# Reshaping a nanobody interface against a DUF6968 domain-containing protein

The starting design is a 114-residue nanobody whose three CDRs sit across strands, a neighbouring helix and loops of a DUF6968 domain-containing protein.

Starting nanobody: QVQLVESGGGLVQAEGSLRLSCLVSGDNFVLSAMGWYRQAPGKQREFVARIYFRGTTKYADSVRGRFTISKDNSKKTLYLQMGSLQPEDTAVYYCRLVGSGDYWGQGTQVTVSS

Target, possibly one domain of the full protein: MGESLQLGSIIATRKLTFTHADASVEAVTLMIGVPVSDGADDWICPYLVKAESFQKFFRMTGVDSMQALIHTVSVLQDELSALARKHVGTFQYLDGEDLMLANPLRRSD

The predicted pose of the binder on its target:
């Protein structure tokens, strides 16, 4: 589907693993694309979570490129948590379950 | 899949009010940016109002102060409250959603008589 692959230039990438309920493990790539104007004084920041068995593409928006990017970063941890519940498993980063995507202002560990 | 259905258009006298609705199915309504656009006969479609993920709003200068965009996440419905309507506001009004894709509704006619 063309919509799920419309990232444009990639500005950030993170590699994760996803462990399924049956203990199988697959690689996951989280990518953020460059914010772009949609021609109506709006800015769109795309992101993609891609695994072999699932993927999630979405576009966050903002009044400028900075806001679009901030919106994208601010939702990534919650979006990964939702994918983990949907696909019944857990994500890992650097062999741990702390994905280091939490909002810095509210992170306590 | 993703569907946007506008309603609430109609004929109204100048200085009157209307409330447009846009019911959304098939996408993440909470995260999506949504907006209203309009197109008068013989003119290009123009931006009217937008509401973003965290509730920030933006309006075209021609409608600022008269129109209010809002959304109800529980009803997955976007609204446009239009007040102090003028004949120049006559147009087909379209709902737009940007999220998993870029989606448009079919439009609803608003006609303001003098």
């Amino acid at each position: 589907m063309g919509e799920s692959l419309q990232l444009g230039s990639i500005i950030a990438t993170r590699k994760l693993t996803f462990t399924h309920a049956d203990a199988s493990v697959e690689a996951v790539t989280l990518m953020i694309g460059v914010p772009v104007s949609d021609g109506a004084d709006d800015w769109i920041c795309p992101y993609l979570v891609k695994a072999e068995s699932f993927q999630k593409f979405f576009r966050m928006t903002g009044v400028d490129s900075m806001q679009a990017l901030i919106h994208t970063v601010s939702v990534l941890q919650d979006e990964l948590s939702a994918l983990a519940r949907k696909h019944v498993g857990t994500f890992q980063y650097l062999d741990g379950e702390d994905l280091m995507l939490a909002n810095p202002l509210r992170r306590s560990d | 899949q993703v569907q946007l259905v506008e309603s609430g258009g109609g004929l109204v006298q100048a200085e009157g009010s209307l409330r447009l609705s846009c019911l959304v199915s098939g996408d993440n309504f909470v995260l999506s940016a949504m907006g209203w656009y309009r197109q008068a006969p013989g003119k290009q479609r123009e931006f009217v109002a937008r509401i973003y993920f965290r509730g920030t709003t933006k309006y075209a200068d021609s409608v600022r102060g008269r129109f209010t965009i809002s959304k109800d996440n529980s009803k997955k419905t976007l609204y446009l409250q239009m007040g102090s309507l003028q004949p120049e506001d006559t147009a087909v009004y379209y709902c737009r959603l940007v999220g998993s894709g870029d989606y448009w509704g079919q439009g609803t006619q608003v006609t303001v008589s003098s």

Numbering is sequential along each chain, not an antibody scheme. All structures and binding effects here come from computation, not experiment.

In CDR1, N28 rests on target F58, L31 on target F58, M60 and E79, and A33 on target T61. In CDR2, Y52 covers target T61 to V63, F53 meets target M60, H71 and V75, and R50 forms a salt bridge with target D42. CDR3 follows a target strand, pairing the backbone of G99 with that of target R59.

Each variant is built on the reference, meaning the best design so far. Mutations always refer to the nanobody.

## The CDRs around target M60 and the helix

F53Y in CDR2 with S100G in CDR3 gives a better predicted binder, which becomes the reference. Tyrosine keeps the ring against target M60, H71 and V75 and adds a hydrogen bond, involving backbone, with H71, while binder R54 loses its bond to target S74. Position 100 only grazes the target strand either way. A polar-tipped ring plausibly suits this partly hydrophobic patch, but either mutation could be responsible.

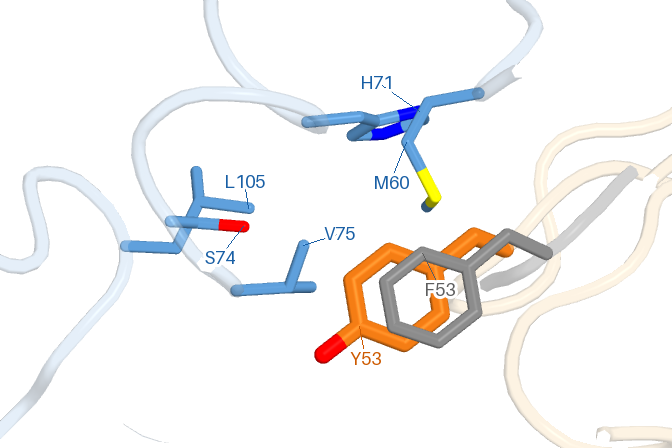
F53Y beside target M60, H71, S74, V75 and L105, with the old side chain gray, the new one orange and target residues blue. Only one of the repeated predictions is pictured each time, with dashes for its possible hydrogen bonds; the discussion ignores those that don't recur across predictions.

L31Y in CDR1 with G99I in CDR3 is predicted to be severely damaging. Leucine lies against target F58, M60 and V75 in the reference, and glycine pairs with target R59. The variant cannot be placed reliably, so its contacts are unknown. Both mutations add bulk, making crowding a reasonable guess.

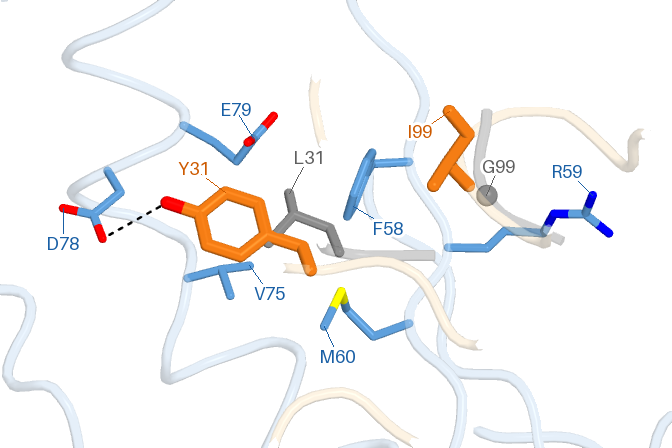
L31Y and G99I near target F58, R59, M60, V75 and E79.

L31I alone is superior by the score and is carried forward. Isoleucine stays on target F58 and M60 and touches E79 instead of V75. Its branching may fit this greasy patch better, although the contact shift explains little, since leucine also reaches E79 in the starting model.

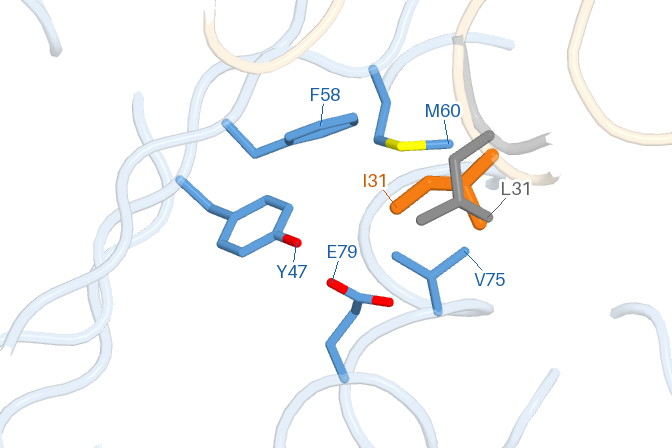
L31I among target Y47, F58, M60, V75 and E79.

M34L, at the end of CDR1, is predicted to be tolerated, and the reference stays. Neither hydrophobic side chain has lasting contact with the target, which fits the lack of change.

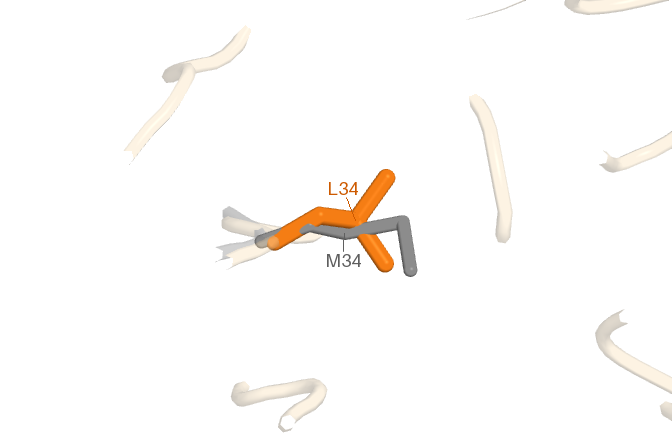
M34L, with no target residue close enough to draw.

Combining Y52D and Y53M in CDR2 makes a poorer predicted binder. Y52 hydrogen-bonds to target D42 and covers T61, G62 and V63, whereas aspartate hardly reaches the surface. Binder T56 also loses its bond to target Q67. Methionine preserves the packing at 53 but not the hydrogen bond to target H71. Losing aromatic surface probably costs more than new contacts from binder R54 and K58 recover, though the two mutations cannot be separated.

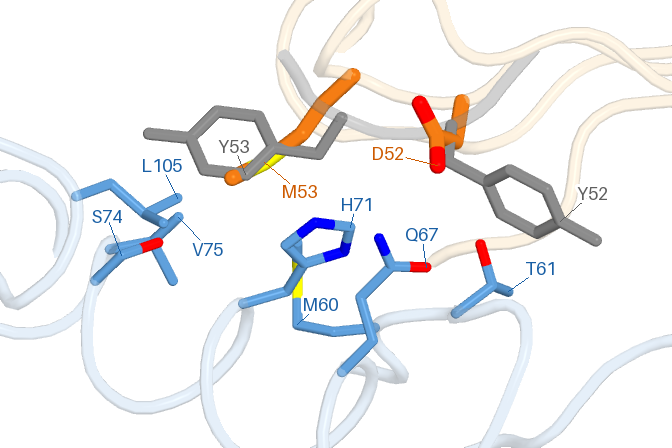
Y52D and Y53M near target M60, T61, Q67, H71 and V75.

## CDR3 along the target strand

V98A with G100D is predicted to be advantageous, and both enter the reference. Alanine gives up most of valine's contact with target T61, while aspartate settles against target F58, which glycine only brushes. Binder G99 loses its backbone-to-backbone pairing with target R59, and binder K58 its bond to the backbone of target D41. Added contact at 100, or an acid near basic R59, might help, but the contacts do not clearly explain the gain.

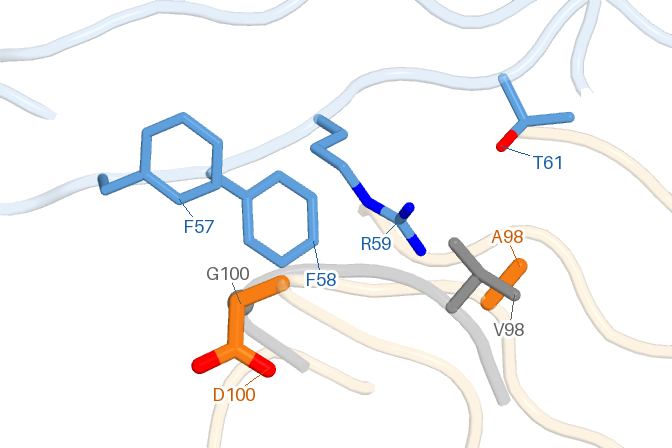
V98A and G100D along target F57, F58, R59 and T61.

The variant carrying G99I and G101S is far inferior by the score. In the reference, both glycines hydrogen-bond to target R59 through their backbones. Isoleucine keeps its bond and even adds contact with target F58, while serine retains only a glancing touch on R59. Glycine permits backbone angles that other residues resist, so loop strain may outweigh the extra packing.

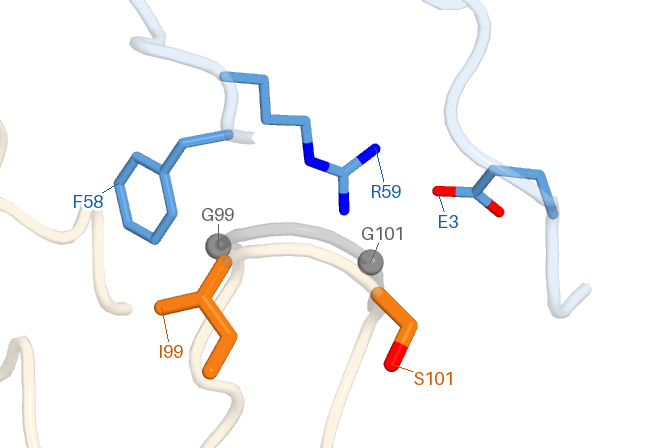
G99I and G101S with target E3, F58 and R59.

## CDR1, CDR2 and the target loops

V30S in CDR1 with R54L in CDR2 is level by the score and is not kept. Position 30 makes no persistent contact either way. Leucine loses arginine's hydrogen bond to the backbone of target L105 but lies against both L105 and H71, perhaps an even trade of polar for nonpolar contact.

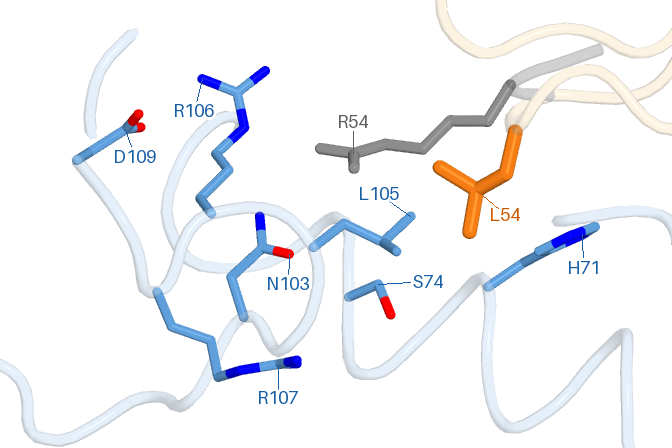
R54L near target H71, S74, N103, L105 and R106.

N28E in CDR1 with Y52V in CDR2 yields a poorer predicted binder. Glutamate turns a hydrogen bond with target K56 into a salt bridge, but also approaches acidic target E79. Valine keeps only target T61 from tyrosine's broad footprint. Binder R50 loses its salt bridge to target D41 and its packing against D42, and binder R96 comes near target R59. Charge repulsion and lost coverage could both contribute.

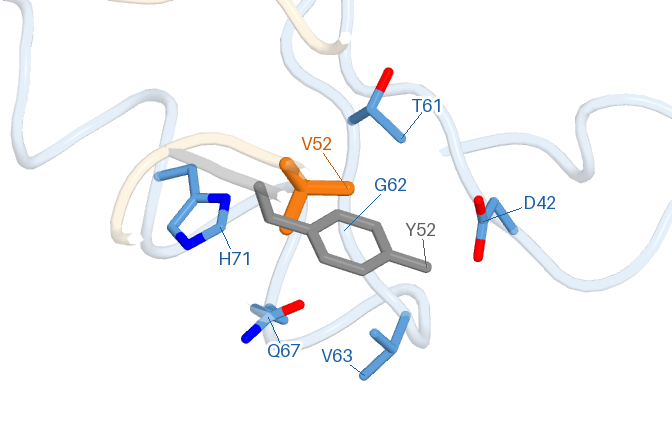
Y52V beside target D42, T61, G62 and V63.

On its own, Y52L is predicted to be tolerated, leaving the reference unchanged. Leucine covers target T61 and G62 but gives up V63 and the hydrogen bond to D42. Binder R50 suffers the same losses as in the previous variant, while binder K58 gains contact with target D41. The tyrosine hydrogen bond therefore looks dispensable, perhaps provided the side chain still covers enough of the strand.

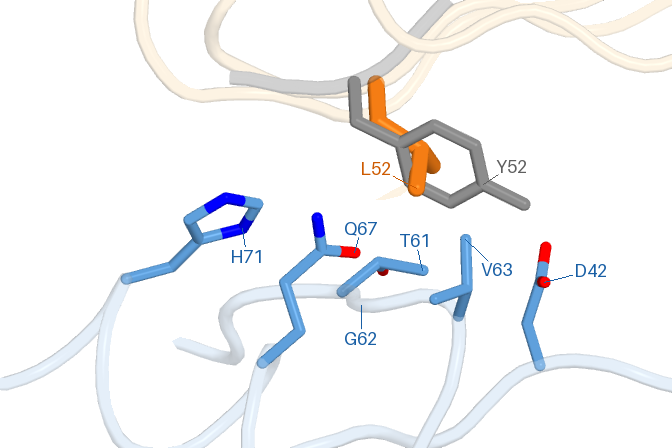
Y52L beside target D42, T61, G62 and V63.

V30S alone is neither a better nor a poorer predicted binder, so valine stays. Neither residue engages the target steadily, and polarity here seems to matter little.

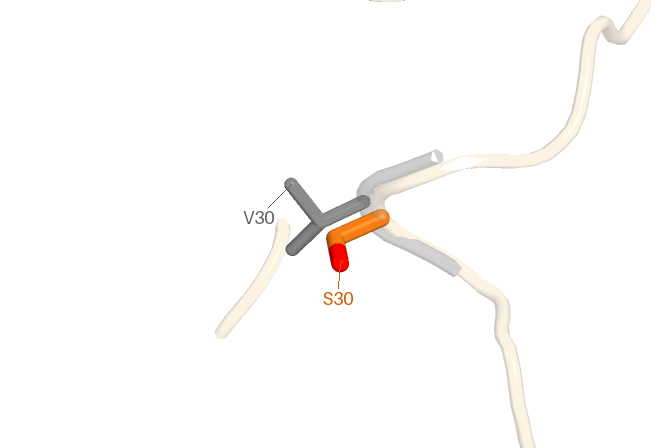
V30S, with no target residue within drawing range.

## Around target F58 and R59

R54L in CDR2 with D100E in CDR3 is about equal by the score and is not adopted. Leucine trades target L105 for H71. Glutamate stays against target F58, and its backbone bonds to target R59 as binder G101 lets go. Either acid appears acceptable at 100.

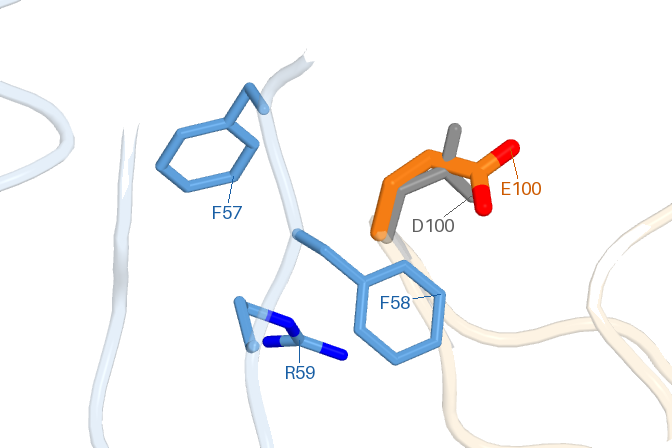
D100E alongside target F57, F58 and R59.

S32M in CDR1 is predicted to be damaging. Methionine presses against target F58, which serine only skims, and hydrogen bonding to target R59 rearranges, with binder G101 releasing it and G99 regaining backbone pairing. These contacts do not explain the loss, though the larger side chain may nudge the loops out of place.

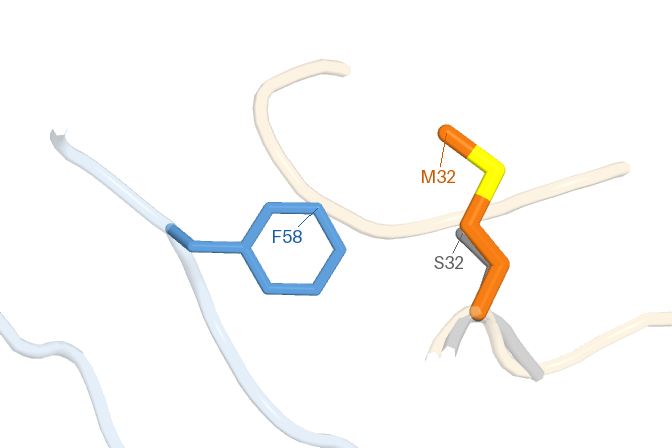
S32M next to target F58.

M34L, now tried on a reference containing A98 and D100, is again predicted to be tolerated and is not retained. Both residues still lack stable target contact.

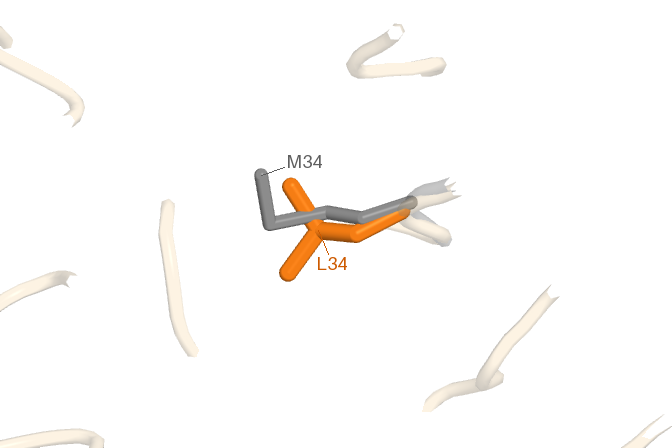
M34L, shown without any nearby target residue.

A98E in CDR3 is inferior by the score. Alanine lightly touches target R59 and T61, whereas glutamate brings negative charge close to target D38, making repulsion the likely cause. The neighbouring salt bridges also shift: binder R50 loses target D41, and binder K58 gains target D42.

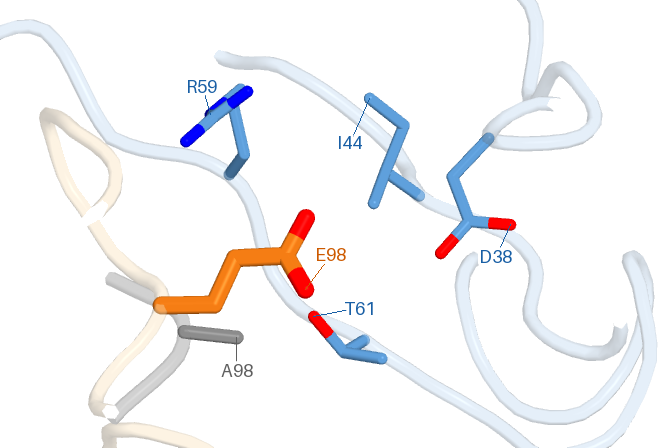
A98E among target D38, I44, R59 and T61.

G99F with D100E produces a far poorer predicted binder. The backbone hydrogen bonds from binder positions 99 and 101 to target R59 disappear, phenylalanine scarcely engages the surface, and glutamate slips almost off target F58. Since D100E is tolerated alongside R54L, suspicion falls on replacing G99, although that is never tested alone.

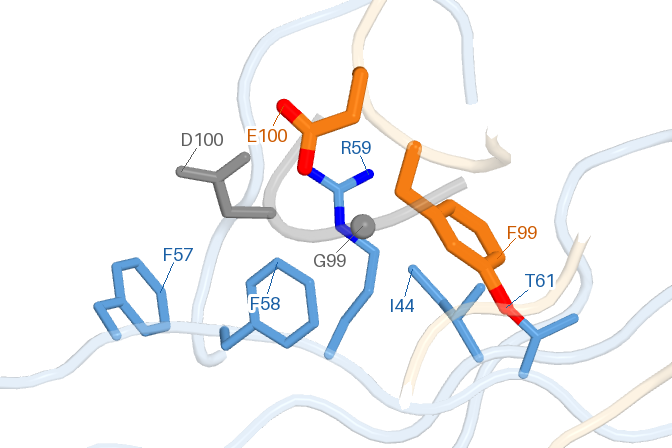
G99F and D100E near target I44, F57, F58, R59 and T61.

## The whole interface

The best design overall is the reference established by V98A and G100D. Relative to the start it carries L31I, F53Y, V98A and S100D, the last reached by way of glycine. It is a far better predicted binder than the starting design, with a confidently modelled interface.

Final nanobody: QVQLVESGGGLVQAEGSLRLSCLVSGDNFVISAMGWYRQAPGKQREFVARIYYRGTTKYADSVRGRFTISKDNSKKTLYLQMGSLQPEDTAVYYCRLAGDGDYWGQGTQVTVSS

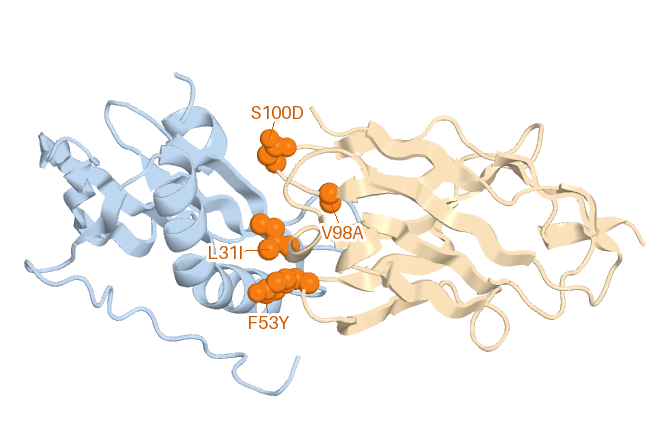
The final complex, with the target pale blue, the binder pale orange and side chains that differ from the start as orange spheres.

The predictions favor a binder that covers the hydrophobic patch of target F58, M60 and V75, with isoleucine preferred over leucine at 31 and an aromatic residue at 53, here a tyrosine that also bonds to target H71. Position 52 appears to need a substantial side chain over target T61 and G62, with tyrosine and leucine both serving. Basic R50 and K58 on the binder complement target D41 and D42.

Along the target strand, the favored CDR3 has a small residue at 98, either acid at 100, and glycines at 99 and 101 whose backbones bond to target R59. Binder positions 30, 34 and 54 accept the substitutions tried without gain. The predictions argue against an acid at 98 near target D38, methionine at 32 and, less certainly, short side chains at 52. Above all they disfavor bulk at 99, a feature of every variant with a large predicted loss, though always alongside a second mutation.